Minibinder variants against a bacterial four helix bundle protein

This site on a bacterial four helix bundle protein sets a small nonpolar patch among many arginines and lysines. The chemical problem is to cover that patch while accommodating long, positively charged side chains that are costly to remove from water. All structures here are predicted, and each change in binding is a computer model's assessment of them rather than a measurement.

Target sequence: MQYFDHEKLDVYRVAIAWVILSEKIVLQLPRGRAYLVDQLQRACTSIPFNIAEGAGEFAQHEKNRFYRMAKRSTTECASILDVCYQLQMLDESMFQEGRQLLLRIVAMLTKLARKDRDTA

Starting binder sequence: SLSPKEQRVAAMKEIFSVLFKKAKKNGATELAEELKDELENLLDHGDEEGAQDTIREIAFVVRASQ

A model of the two together, with the target as the first chain:
């Protein structure tokens, strides 16, 4: 299966770890912030979905399209975290943990796209 | 004079250059170099939307690597 590739399995596992953390973050958000919850939940789940779609594609151009979509959702999650933190809805520890998972996702997806361009 | 497209591309390169230097100062050199290569490739193919995404990515790297 495509998910047994070590590098693709690693980024997918980190994306799932981020989704799990995002569930804890949602529980901490005050009531009356449904718009932030909704935006975060959609952006969070989009990351592993797009990674899985890209892993299933044979054409490198299509893989890179899905990986770029996953990175777009990742930076969206980072922006939502920034808002939550600046509005004092999220403690320092959880904010930094989420930020580091998102940074790892960006780094791994960028390397996956670069790896295939280098074979040309 | 520069066309509107050439002006947008020049502005994107300038913004990226500032963020690139900050990312390297923060210790994210390898990732910053990879994003630079991605930006150059996207601009070479006229993909301005992808280039804007790459700018957002390196801006995040700067914030997250402080």
């Amino acid at each position: 299966m495509q998910y047994f590739d070590h590098e693709k399995l690693d980024v997918y596992r980190v994306a799932i770890a981020w989704v799990i953390l995002s569930e804890k973050i949602v529980l901490q958000l005050p009531r009356g912030r449904a718009y932030l919850v909704d935006q975060l939940q959609r952006a969070c789940t989009s990351i592993p979905f797009n990674i899985a779609e890209g892993a299933g594609e044979f054409a490198q151009h299509e893989k890179n399209r899905f990986y770029r979509m996953a990175k777009r959702s990742t930076t969206e999650c980072a922006s939502i975290l920034d808002v939550c933190y600046q509005l004092q809805m999220l403690d320092e520890s959880m904010f930094q943990e989420g930020r580091q998972l998102l940074l790892r996702i960006v780094a791994m997806l960028t390397k996956l796209a670069r790896k295939d361009r280098d074979t040309a | 004079s520069l066309s509107p497209k050439e002006q947008r591309v020049a502005a994107m390169k300038e913004i990226f250059s500032v963020l690139f230097k900050k990312a390297k100062k923060n210790g994210a050199t390898e990732l910053a170099e990879e994003l630079k290569d991605e930006l150059e490739n996207l601009l070479d193919h006229g993909d301005e939307e992808g280039a804007q995404d790459t700018i957002r990515e390196i801006a995040f790297v700067v914030r997250a690597s402080q």

The binder meets the target with its second and third helices and the loop between them. Its F60, V61 and A64 lie over the patch around target L103, while its acidic residues face target R68, K71, R72, K111 and R114. Each variant is compared with the working design, meaning the best so far, and every substitution is in the binder.

1. N41→D and L42→Y change neighbours on helix 2, where N41 grazes target R117 and L42 rests against target R68. Predicted affinity increases, and both substitutions enter the working design. The new residues keep the same partners, while binder D53 gains a salt bridge to R68. That bridge, the added negative charge or an aromatic ring beside arginine could each help, and neither substitution can be credited alone.

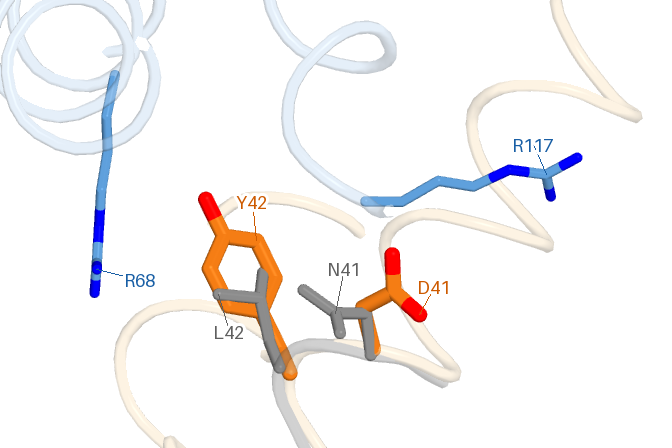
N41→D and L42→Y near target R68 and R117, with old side chains gray, new ones orange and target residues blue. These views use one predicted model apiece and draw its polar contacts as dashes; a bond that most other predictions lack is treated as absent in the text.

2. L35→G removes a helix 2 side chain that sits against target T110. The result is a large decrease in predicted affinity, and the binder cannot be placed reliably. Glycine probably both leaves a gap and loosens the helix, so L35 stays.

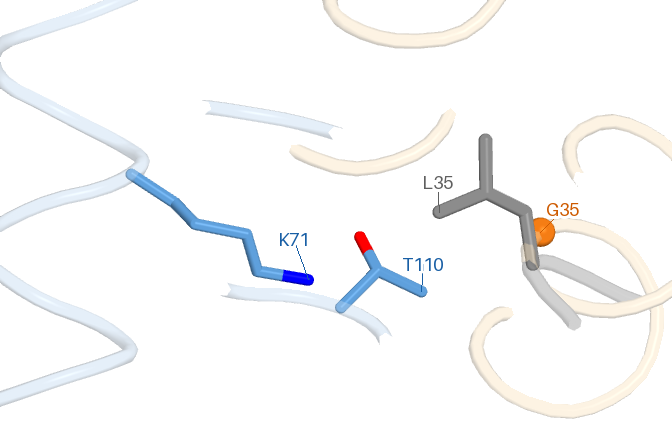
L35→G with target K71 and T110.

3. E30→D shortens the acid paired with target K111, and E38→G removes one paired with target K71. Predicted affinity decreases sharply, and the pair is set aside. Neither new helix 2 residue holds a lasting contact with the target. The lost salt bridges are a likely cause, although their separate costs are unknown.

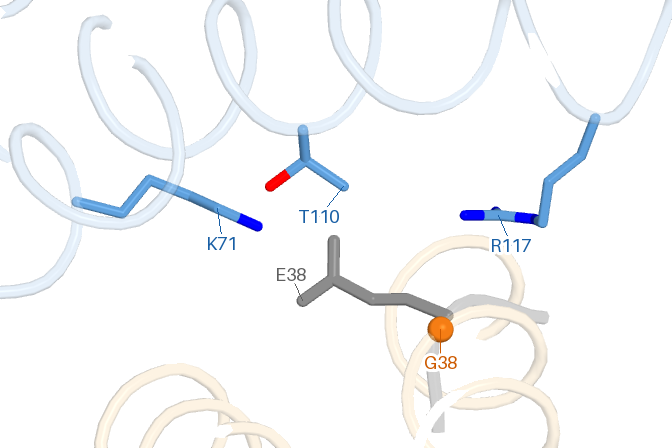
E38→G with target K71, T110 and R117.

4. L31→H replaces a helix 2 leucine lying against target A107 and T110, while E38→V replaces the glutamate that bridges to target K71. Together they bring a steep decrease in predicted affinity and are dropped. No dependable binding arrangement emerges. A polar ring may suit the leucine's niche poorly, and valine cannot form a salt bridge.

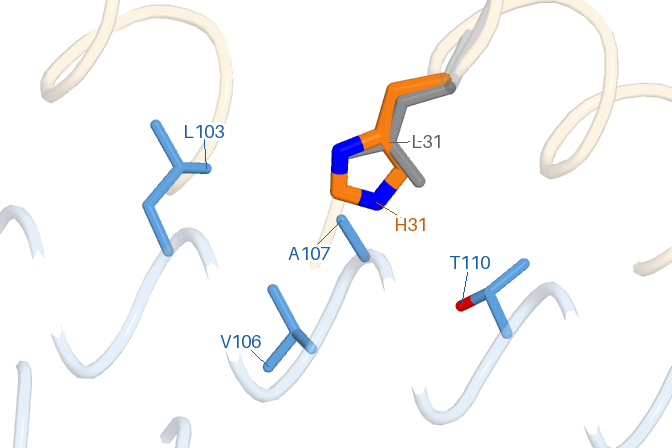
L31→H with target L103, V106, A107 and T110.

5. L31→M alters the same contact with target A107 and T110, and D41→K reverses a charge at the fringe of target R117. Predicted affinity decreases greatly, leaving the working design as it is. The binder's placement is too uncertain for contacts to explain why. Lysine may be repelled by the basic surface, or flexible methionine may fit less well than leucine.

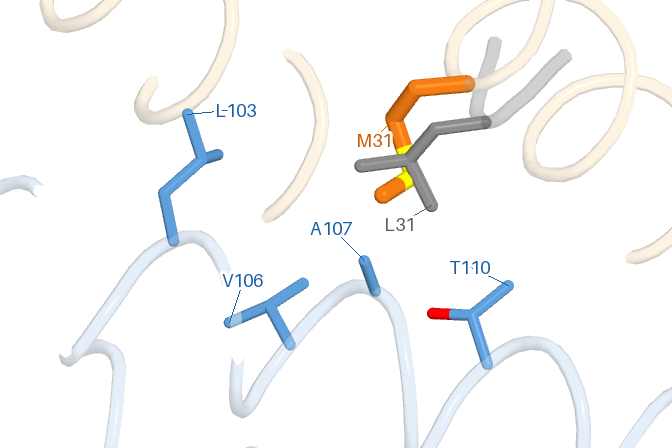
L31→M with target L103, V106, A107 and T110.

6. E38→D shortens a partner of target K71, and D53→N neutralizes the helix 3 acid that bridges to target R68 and R72. A large decrease in predicted affinity rules the variant out. D38 still pairs with K71, whereas N53 leans on R72 without either salt bridge. This suggests that the charge at 53 matters, though the shorter reach at 38 may also cost something.

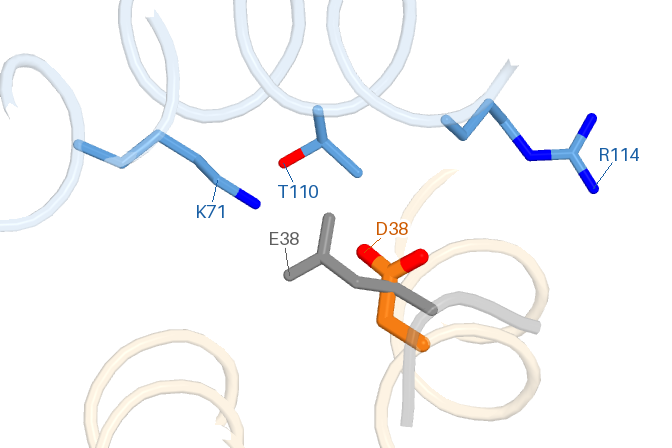
E38→D with target K71, T110 and R114.

7. D37→G accompanies D53→N. In the working design, D37 on helix 2 only brushes target R117, while D53 pairs with target R68 and R72. Predicted affinity decreases, and neither substitution is kept. G37 remains marginally in touch with R117, and N53 has no stable partner. Lost charge pairing is again plausible, with glycine's flexibility a possible contributor.

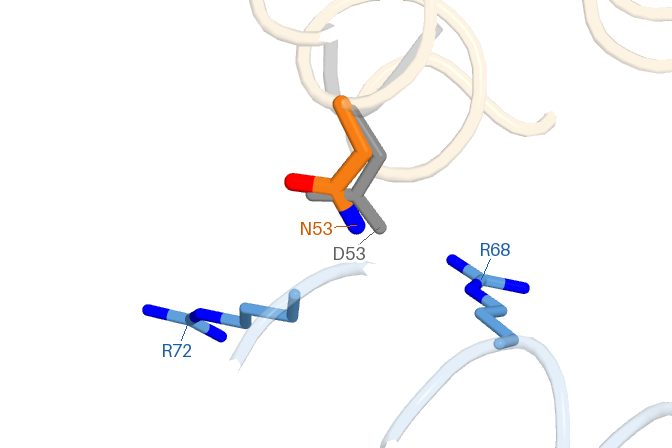
D53→N with target R68 and R72.

8. D53→V, on its own, exchanges the acid that engages target R68 and R72 for a branched nonpolar residue. Predicted affinity decreases markedly, so D53 remains. Valine makes no persistent target contact. Among other shifts, binder D47 loses its bridge to R68 and binder F60 leaves target R99, though binder Y42 gains a hydrogen bond to R68. The aspartate appears to support a wider network of contacts.

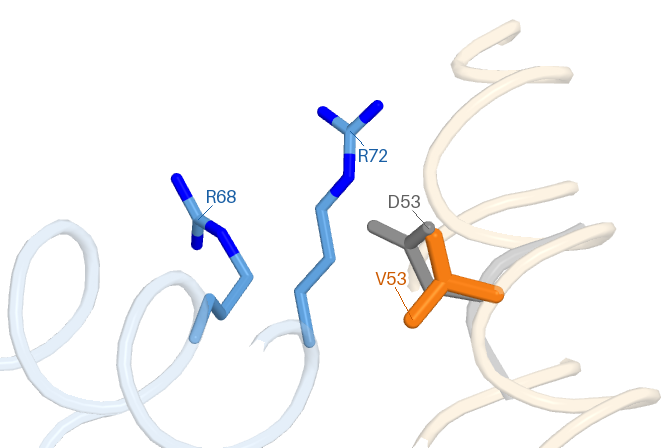
D53→V with target R68 and R72.

9. D37→P changes the helix 2 residue that lightly touches target R117. There is a large decrease in predicted affinity, and the variant is discarded. Proline keeps the same faint contact, so the contacts do not explain the result. Lacking a backbone amide hydrogen, it may distort the helix, and it also removes a negative charge.

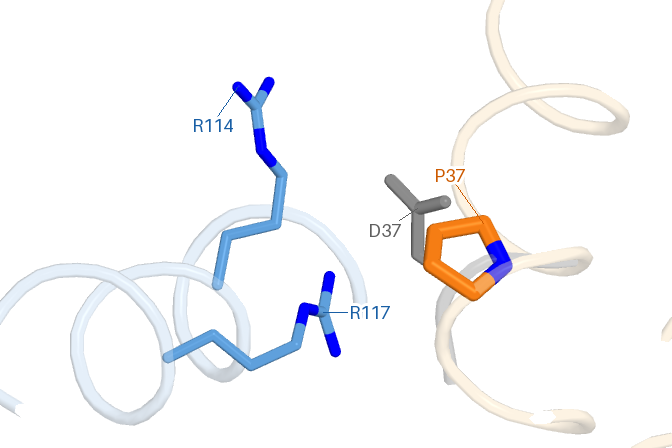
D37→P with target R114 and R117.

10. E38→N puts a shorter, neutral amide in place of the acid paired with target K71. Predicted affinity decreases steeply, and E38 is retained. N38 merely skims target K71 and T110, and binder L35 loses its hold on T110, although binder E49 settles against target R72. The glutamate probably supplies attraction and helps to seat helix 2.

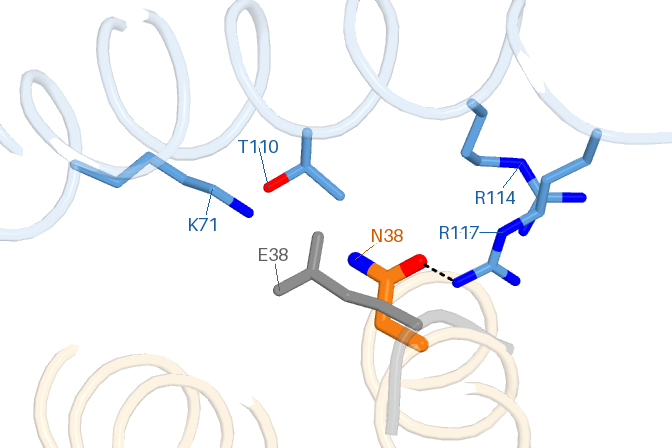
E38→N with target K71, T110, R114 and R117.

11. V61→M lengthens a helix 3 side chain that meets target L103. With it, predicted affinity decreases substantially, so valine stays. The modelled complex is too uncertain to read new contacts from. Since both residues are nonpolar, the likelier difficulty is size or shape.

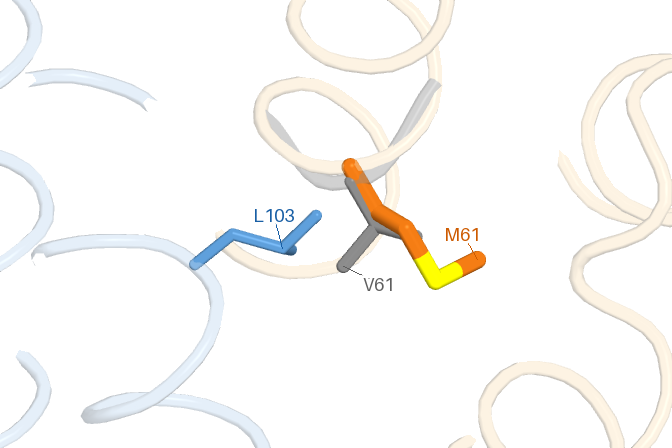
V61→M with target L103.

12. Y42→A removes the ring beside target R68, and E57→S trims a helix 3 glutamate that lies along target K71 and pairs with its charge. The decrease in predicted affinity is large, and neither is carried forward. A42 has no regular contact, S57 only grazes target K71, T75 and V106, and the bridge from binder D53 to R68 disappears. Binder E34 also leaves target R114. Weaker engagement of K71 and R68 is the probable cause.

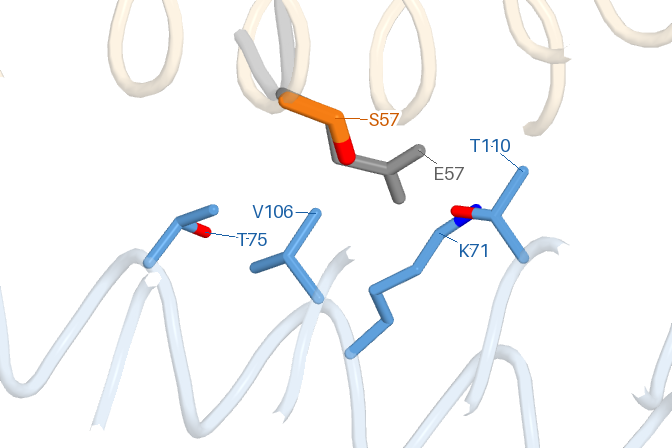
E57→S with target K71, T75, V106 and T110.

13. E34→L replaces a helix 2 acid that bridges to target K111 and rests against target R114. Predicted affinity increases, and L34 joins the working design. The salt bridge is gone, but leucine fits against target T110, K111 and R114. Lysine and arginine have hydrocarbon stems, and covering them may repay the loss of the ion pair. Alternatively, glutamate may simply fit this spot poorly.

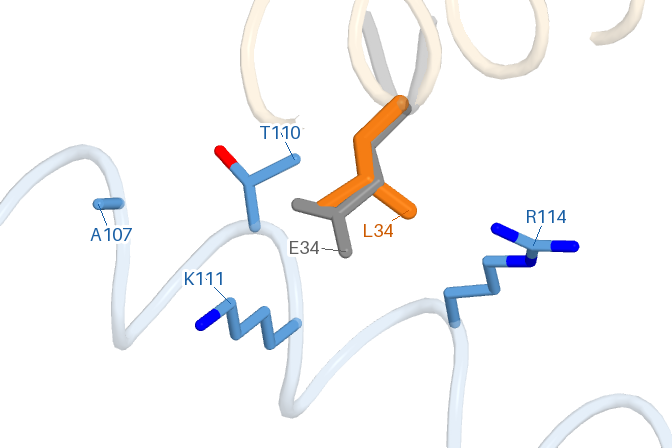
E34→L with target A107, T110, K111 and R114.

14. D47→A removes the loop acid paired with target R68, and E49→D shortens the helix 3 acid paired with target R72. Predicted affinity decreases strongly, and the working design stands. No trustworthy placement is found for the variant. It may lose its grip on these arginines, but the effect cannot be assigned to either substitution.

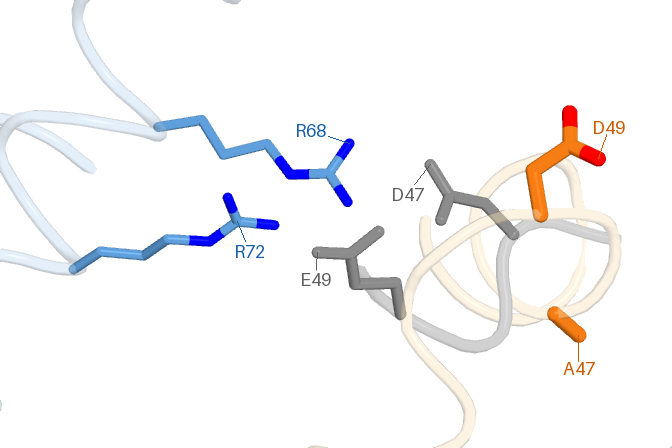
D47→A and E49→D, laid onto the earlier design's pose, with target R68 and R72.

15. I15→E on helix 1 and S65→T at the end of helix 3 change residues with no consistent target contact. An increase in predicted affinity follows, and both are adopted. E15 still has no steady partner, and T65 just reaches target L103. These contacts explain little, though threonine's extra methyl group or a more negative binder overall might contribute.

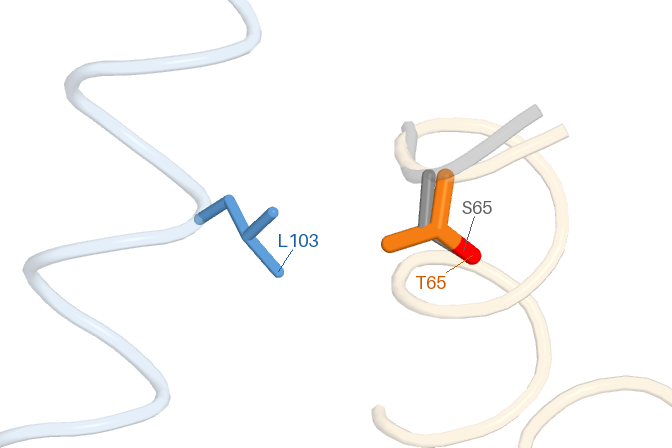
S65→T with target L103.

16. L34→D replaces the leucine against target T110, K111 and R114, while Y42→A takes the ring away from target R68. Predicted affinity is essentially unchanged, and the working design is kept. D34 touches T110 and K111 only lightly, and A42 has no lasting contact. Added negative charge may offset the lost packing. Evidently neither leucine at 34 nor tyrosine at 42 is indispensable in this background.

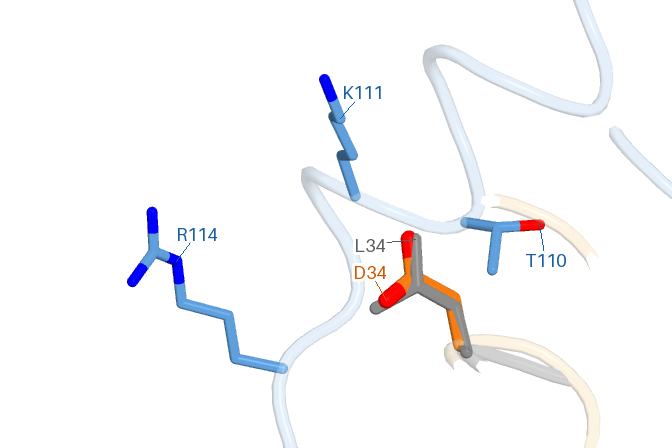
L34→D with target T110, K111 and R114.

The best design overall is variant 15, which carries I15→E, E34→L, N41→D, L42→Y and S65→T. Its predicted affinity is far higher than that of the start, and its interface is modelled with confidence.

Final binder sequence: SLSPKEQRVAAMKEEFSVLFKKAKKNGATELAELLKDELEDYLDHGDEEGAQDTIREIAFVVRATQ

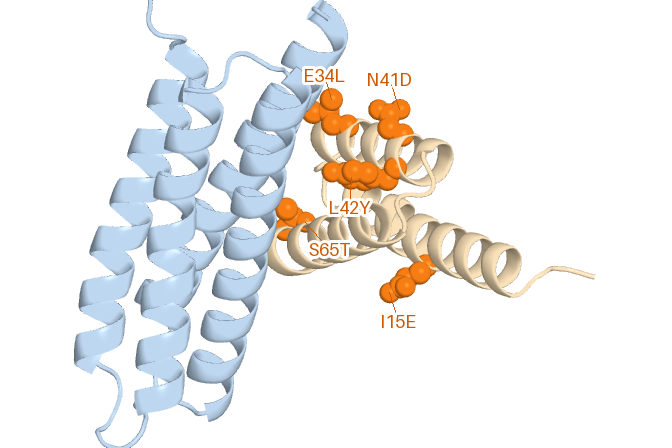
The whole final complex, with the target pale blue, the binder pale orange and side chains that differ from the start as orange spheres.

The predictions favor a binder that meets this target's basic residues with well placed acids. The clearest cases are binder E38 opposite target K71 and binder D53 opposite target R68 and R72, each supported by a single substitution. Binder E30, D47 and E57 pair with target K111, R68 and K71 respectively, though the evidence for them comes only from combined changes.

The predictions also favor nonpolar side chains of suitable size: binder L31 and L35 around target T110, and a compact V61 against target L103. Binder F60 covers target A78, L102, L103 and V106, and binder R63 pairs with target D82, but neither is varied here. Position 34 does better with leucine than with glutamate, yet aspartate there is tolerated together with alanine at 42. The changes to avoid are neutralizing the acids that face target R68, K71 and R72, putting glycine or proline into the middle of helix 2, and lengthening position 61 to methionine.